Fitting a nanobody to a DNA mismatch repair protein

How can a binder cover greasy side chains while accommodating the charges beside them? This site, on a DNA mismatch repair protein from Microbacteriaceae, poses that problem by mixing aromatic and aliphatic residues with acids and arginines. Every structure and binding outcome here comes from computation, not measurement.

Target sequence: MSAIATNATRTREPFPDVVPGLQISPAAPGLWRVTRPQGAVLGHIEQRGVGAELRFGAKRLVAGGIRSIELGEFWSSRDAAEVFR

Starting nanobody: QVQLVESGGGLVQAGASLRLSCAASGSILSSGSYLLGWYRQAPGKQRELVAAIFGRNGRTNYADSVKGRFTISRDRAKNMVYLQMNSLKPEDTAVYYCNFVKVSDDSAIVSWGQGTQVTVSS

Co-folded model of the target and the binder:
């Protein structure tokens, strides 16, 4: 009978924007991997918060992928991606 | 690294205007691909993005709470970034920080200023 039908885990959702010069693909729920076409991984974009407090964080991978540097937190997914260009 | 120094903060009444300035070291704003931002942090809250301008194409973006009231701009020749703040409200009270981000193939430069206090009294 009725249960709340929910997609309780946000599976690997496509990134909502097409950003020239970047490939942005799902890596986990609320997490996207940013690469150049035919290139190494530049970093990641992740969802933070919910509803009106939703933000997108961008991190640059450095030291061969061992560490990351916080690039900023943005109100839109497009802005988070634009920082990689 | 890049040094950033903010100025222009102060105590004003609600409805007033202020213009914040951020002086950047060197000629960093003449080079193409970077992000400049103004963030703010109110007591007991996390720092939040207020406005950003992208160096490559001049695109700007704003927090919903400041749209129509705040304008970010830059002067590349003078290495200056500005935040024009109009129709100030008590909830705009915060320390405002200038931020510079430049990403390269295998690194990134992330710089912050020391901040300038804006206080808006009712």
């Amino acid at each position: 009978m009725s249960a709340i039908a929910t997609n309780a885990t946000r599976t690997r959702e496509p990134f909502p924007d097409v950003v020239p010069g970047l490939q942005i693909s799902p890596a986990a729920p609320g997490l996207w991997r940013v690469t150049r076409p035919q290139g190494a991984v530049l970093g990641h974009i992740e969802q933070r918060g919910v509803g009106a407090e939703l933000r997108f964080g961008a991190k640059r991978l450095v030291a061969g992928g061992i560490r990351s540097i916080e690039l900023g937190e943005f109100w839109s997914s497009r802005d988070a991606a634009e920082v990689f260009r | 690294q890049v040094q950033l120094v903010e100025s222009g903060g102060g105590l004003v009444q609600a409805g007033a205007s202020l213009r914040l300035s951020c002086a950047a070291s060197g000629s960093i704003l003449s080079s193409g691909s970077y992000l400049l931002g103004w963030y703010r942090q109110a007591p007991g809250k996390q720092r939040e993005l207020v406005a950003a301008i992208f160096g490559r194409n001049g695109r700007t973006n704003y927090a919903d709470s400041v749209k129509g009231r705040f304008t970010i701009s830059r002067d590349r020749a003078k290495n200056m970034v500005y935040l024009q703040m109009n129709s100030l409200k008590p909830e705009d009270t915060a320390v405002y920080y200038c931020n510079f981000v430049k990403v390269s193939d295998d690194s990134a430069i992330v710089s912050w200023g020391q901040g300038t206090q804006v206080t808006v009294s009712s």

Residues are numbered sequentially along each chain, not by an antibody scheme. Every mutation is in the binder, whose variable loops are CDR1, CDR2 and CDR3. Each trial is compared with the parent sequence, the best design so far.

1. Problem: Ser33, in CDR1, hydrogen-bonds to the backbone of target Arg85. Does Ser33 to Tyr improve predicted affinity? Solution: No, predicted affinity drops, and Ser33 stays. The variant has no reliable modelled placement on the target. A large ring may not fit so close to the target's backbone.

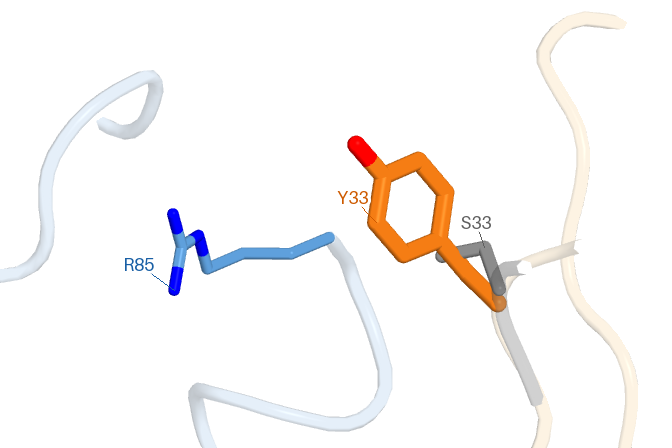
Ser33 to Tyr beside target Arg85, with the old side chain gray, the new one orange and target residues blue. Here and below, any dashes link polar atoms that lie close in one sampled model; the text follows the consensus of the predictions, so the two can differ.

2. Problem: Phe54, in CDR2, rests against Asp79 and Glu82 on a target helix. Does Phe54 to Met weaken or strengthen the modelled grip? Solution: It weakens it, so Phe54 stays. The binding geometry becomes uncertain. Methionine is also hydrophobic, but a flexible chain probably cannot replace a flat ring.

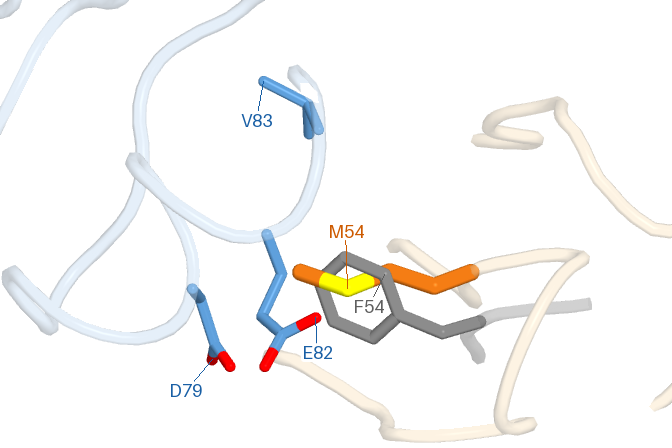
Phe54 to Met, with target Asp79, Glu82 and Val83.

3. Problem: Phe54 to Tyr adds a hydroxyl to the ring lying against target Asp79 and Glu82. Is predicted binding preserved, improved or reduced? Solution: Reduced, and the mutation is dropped. No dependable complex emerges. The hydroxyl may lack room or be costly to bury, which suggests that aromaticity alone is insufficient.

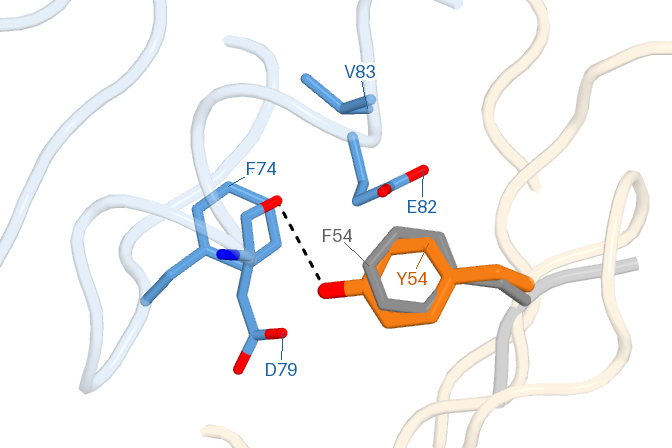
Phe54 to Tyr, with target Phe74, Asp79, Glu82 and Val83.

4. Problem: Asn61, in CDR2, touches and hydrogen-bonds to target Asp79. Does Asn61 to Gln improve computed affinity? Solution: No, it is about steady, and the parent sequence stands. Glutamine keeps both interactions with Asp79, so the longer amide seems to do the same job.

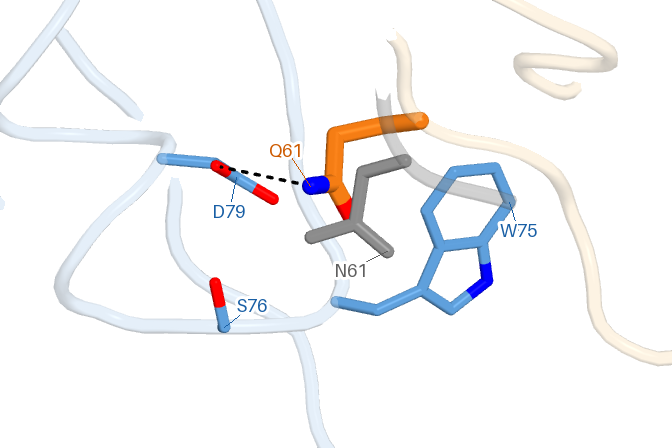
Asn61 to Gln, with target Trp75, Ser76 and Asp79.

5. Problem: Asn57, in CDR2, only grazes target Glu82. Does Asn57 to Tyr loosen or tighten the predicted grip? Solution: It loosens it, so Asn57 remains. The variant cannot be placed with confidence. So light a contact does not explain the loss, though the loop's shape may depend on asparagine.

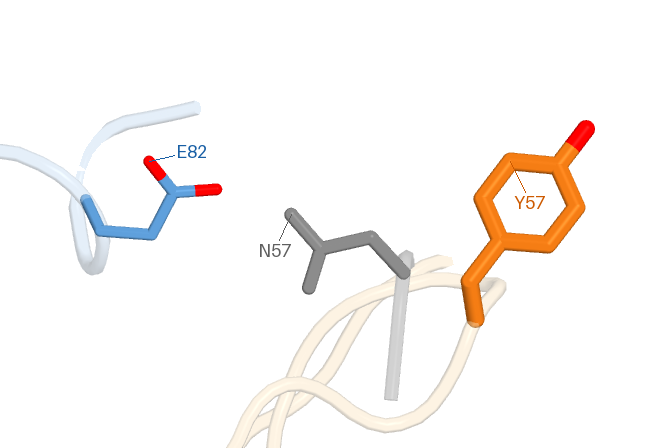
Asn57 to Tyr, laid onto the parent's pose, with target Glu82.

6. Problem: Asp106, in CDR3, brushes target Arg60 and Val62. Is modelled binding preserved, improved or reduced after Asp106 to Leu? Solution: Essentially preserved, and the mutation is not adopted. Leucine makes the same faint contacts. This side chain is probably too peripheral for its charge to matter much.

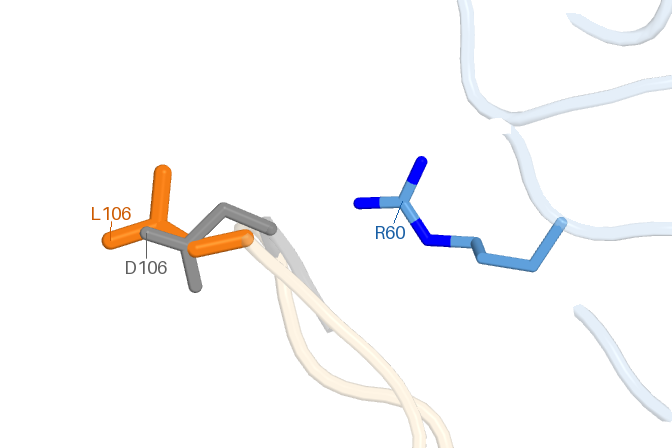
Asp106 to Leu, with target Arg60.

7. Problem: Ser104, in CDR3, hydrogen-bonds through its backbone to target Arg60. Does Ser104 to Gln raise predicted affinity? Solution: No, it barely moves, and Ser104 stays. The backbone bond survives, as it needs no particular side chain. Binder Asp105 loses its salt bridge to target Arg36, apparently at little net cost.

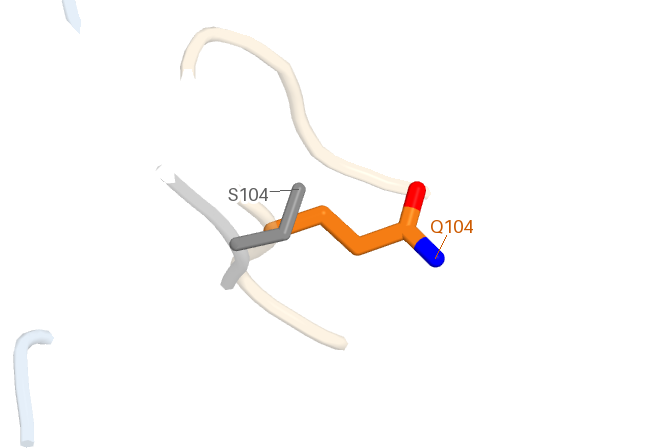
Ser104 to Gln, with no target residue near enough to draw.

8. Problem: Ala108, in CDR3, sits against target Arg60. Does Ala108 to Pro weaken or strengthen the computed grip? Solution: It weakens it, and alanine is kept. No trustworthy arrangement is found. Proline restricts the backbone and removes its amide hydrogen, which may distort the loop beside Arg60.

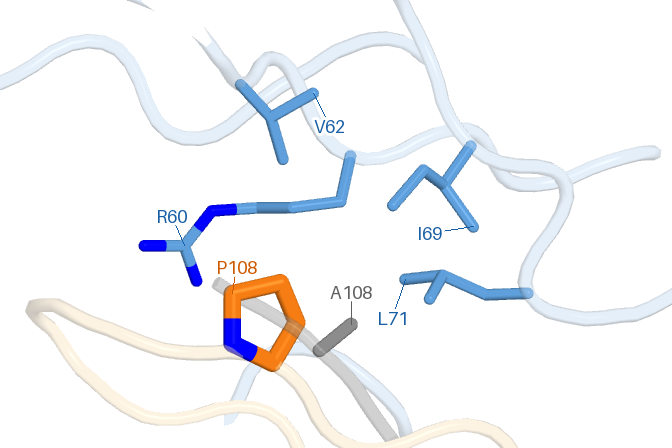
Ala108 to Pro, with target Arg60, Val62, Ile69 and Leu71.

9. Problem: Ser107, in CDR3, lightly touches target Arg60 and Val62. Is predicted binding preserved, improved or reduced by Ser107 to Arg? Solution: Reduced, so the parent sequence is unchanged. The complex becomes poorly defined. A long cation near Arg60 could bring repulsion, crowding or both.

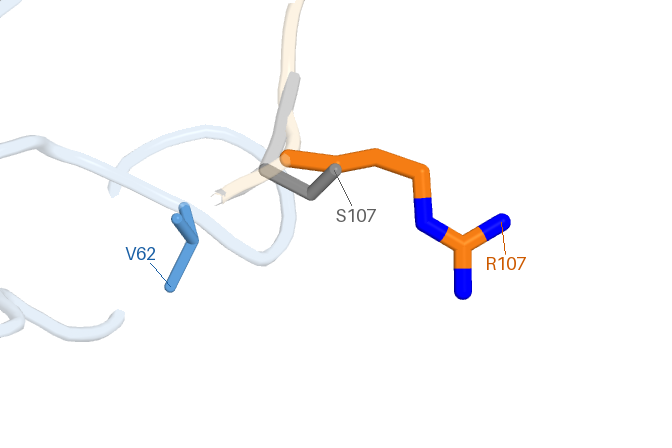
Ser107 to Arg, with target Val62.

10. Problem: Phe54 to Arg replaces the ring against target Asp79 and Glu82 with a positive charge. Does modelled affinity improve? Solution: No, it falls, and Phe54 stays. No convincing placement results, despite the nearby acids. With methionine and tyrosine also losing, phenylalanine's flat, nonpolar shape probably matters more here than charge pairing.

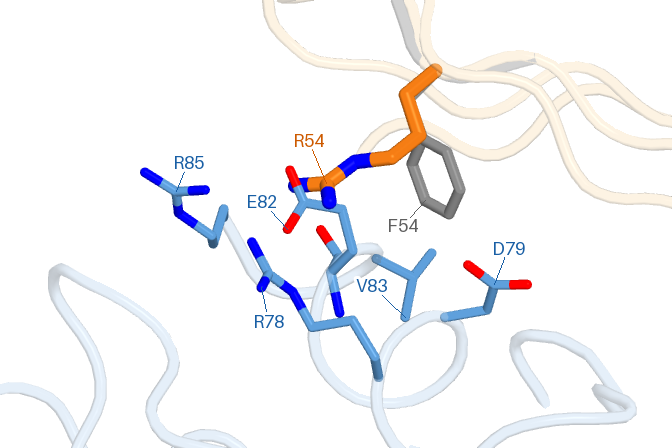
Phe54 to Arg, laid onto the parent's pose, with target Arg78, Asp79, Glu82, Val83 and Arg85.

11. Problem: Ser33 to Gly removes the side chain of the residue that hydrogen-bonds to target Arg85's backbone. Does the predicted grip weaken or strengthen? Solution: It strengthens, and Gly33 enters the parent sequence. The hydrogen bond disappears, leaving only a glancing contact with Arg85. Extra room or backbone freedom may be worth more than that bond, consistent with tyrosine's loss here.

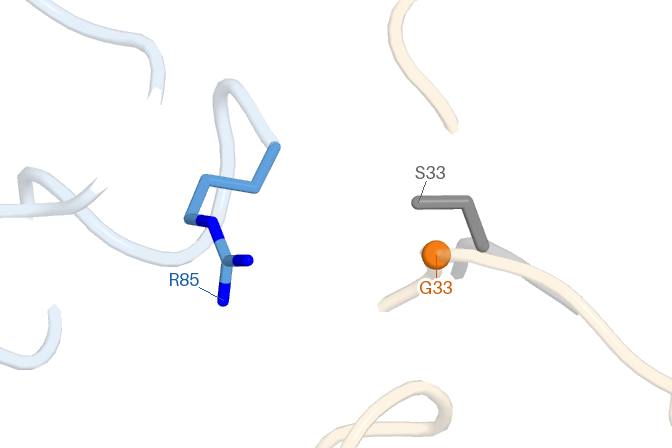
Ser33 to Gly, with target Arg85.

12. Problem: In the new parent sequence, Asn61 lies against target Trp75 and hydrogen-bonds to target Asp79. Is computed binding preserved, improved or reduced after Asn61 to His? Solution: Greatly reduced, and the mutation is discarded. The variant finds no reliable seat. A rigid, polar ring may fit badly where either amide is tolerated.

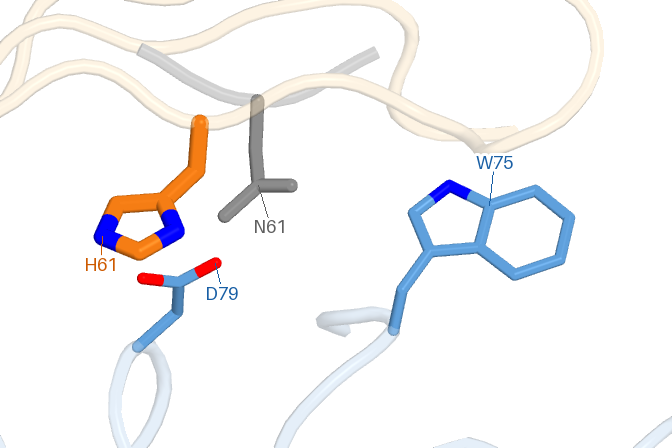
Asn61 to His, with target Trp75 and Asp79.

13. Problem: Gly33 just skims target Arg85. Does Gly33 to Trp improve predicted affinity? Solution: No, it drops sharply, and Gly33 stays. The modelled placement is unreliable. With glycine ahead of serine and both aromatic replacements losing, space here appears tight.

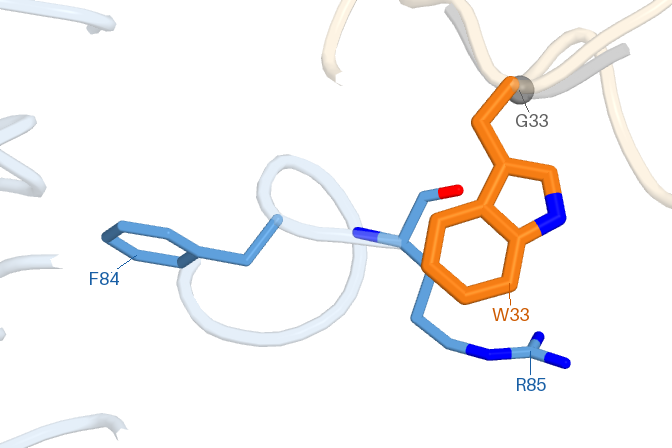
Gly33 to Trp, laid onto the parent's pose, with target Phe84 and Arg85.

14. Problem: Asn61 to Ile puts a branched hydrocarbon in place of the amide that meets target Trp75 and Asp79. Does the modelled grip weaken or strengthen? Solution: It strengthens greatly, and Ile61 joins Gly33 in the parent sequence. Isoleucine gives up the hydrogen bond and the Trp75 contact, and nestles against target Phe74 and Asp79. Elsewhere, binder Asp105 gains packing against target Arg36, while binder Leu35 and Val101 lose target Val83, and binder Leu49 loses Phe74. Covering Phe74 with a compact nonpolar group probably outweighs the lost bond, though the wider shifts may contribute.

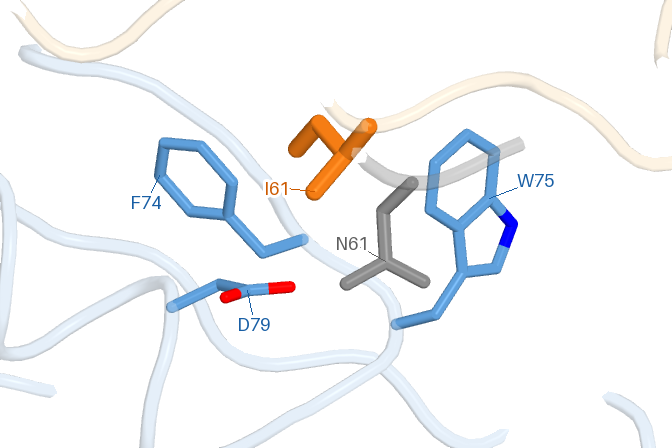
Asn61 to Ile, with target Phe74, Trp75 and Asp79.

15. Problem: Ile28, in CDR1, has no consistent contact with the target. Is predicted binding preserved, improved or reduced by Ile28 to Val? Solution: About preserved, and Ile28 is retained. Valine also stays clear of the target, which likely explains the indifference. Binder Leu49 regains target Phe74 and binder Phe54 reaches target Val83, without evident benefit.

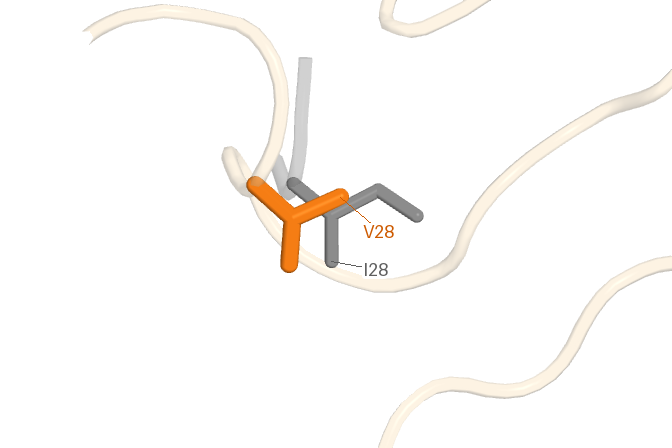
Ile28 to Val, with no target residue near enough to draw.

16. Problem: Ser104 still bonds through its backbone to target Arg60. Does Ser104 to Val improve computed affinity? Solution: No, it holds roughly steady, so Ser104 stays. The backbone bond persists, as with glutamine. Binder Val103 gains packing and Ser107 a backbone bond with Arg60, and binder Leu35 regains target Val83. Binder Asp105 loses its backbone bond to Arg60 and its packing against target Arg36, and binder Val110 leaves target Ile69. These exchanges seem to cancel.

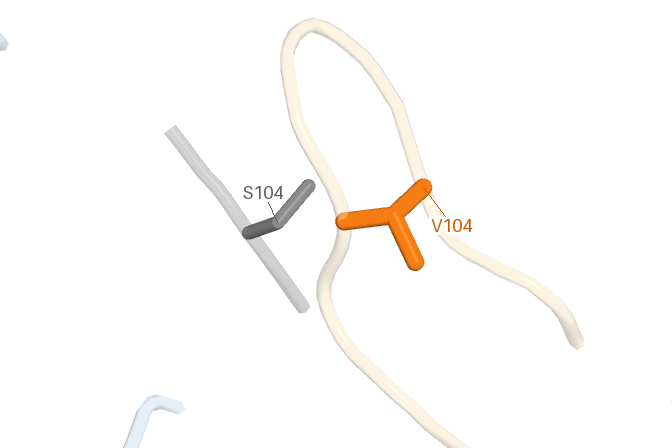
Ser104 to Val, with no target residue near enough to draw.

17. Problem: Ile61 lies against target Phe74 and Asp79. Does Ile61 to Arg weaken or strengthen the predicted grip? Solution: It weakens it greatly, and Ile61 stays. Arginine touches Asp79 and forms a salt bridge with it, but loses Phe74. As with the amides, a polar bond to Asp79 appears to be worth less than nonpolar contact with that ring.

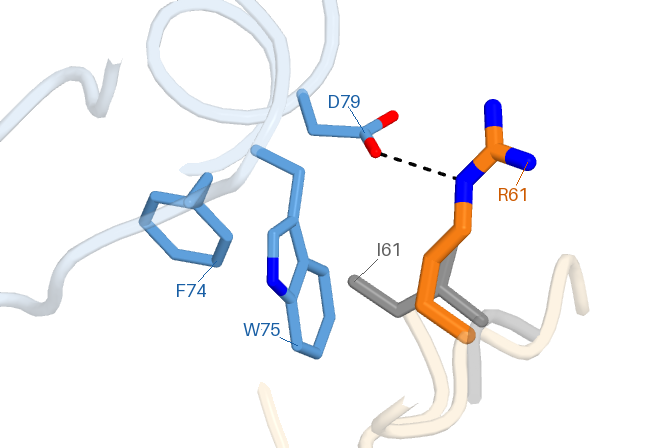
Ile61 to Arg, with target Phe74, Trp75 and Asp79.

The best design carries Ser33 to Gly and Asn61 to Ile. It is predicted to bind far better than the starting nanobody, with a confidently modelled interface.

Final sequence: QVQLVESGGGLVQAGASLRLSCAASGSILSSGGYLLGWYRQAPGKQRELVAAIFGRNGRTIYADSVKGRFTISRDRAKNMVYLQMNSLKPEDTAVYYCNFVKVSDDSAIVSWGQGTQVTVSS

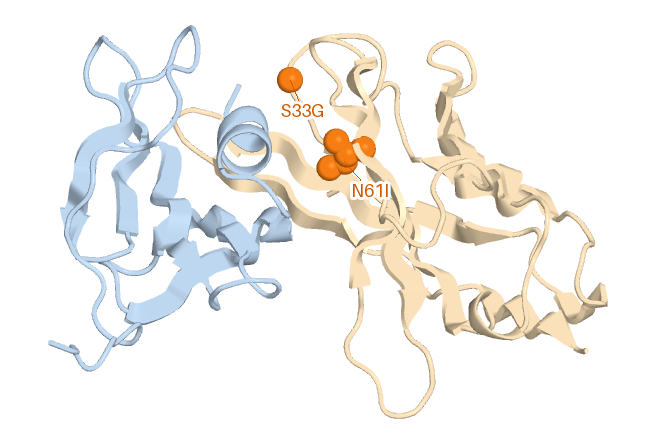
The whole final complex, with the target pale blue, the binder pale orange and the mutated positions marked by orange spheres.

What does this target want from a binder? The predictions favor compact nonpolar contact with its hydrophobic residues, above all isoleucine at binder position 61 against target Phe74. They also favor phenylalanine at 54 against target Asp79 and Glu82, and glycine at 33 near target Arg85.

Other modelled contacts come from binder positions that the trials leave unmutated. Binder Leu35 meets target Phe74, Leu49 and Ala63 meet target Trp75, Val101 and Val103 meet target Leu71, and Val110 meets target Ile69. Binder Arg59 and Asp105 form salt bridges with target Asp79 and Arg36 respectively, while binder Arg56 bonds to the backbone of target Arg85.

CDR3 holds target Arg60 through backbone bonds from 104 and 105 and contact from Ala108. Binder positions 28, 104 and 106 tolerate the replacements tried. The predictions disfavor large rings at 33, tyrosine at 57, methionine or tyrosine at 54, histidine at 61, proline at 108, and arginine at 54, 61 or 107. On this surface, a nearby acid is not reason enough to add a positive charge.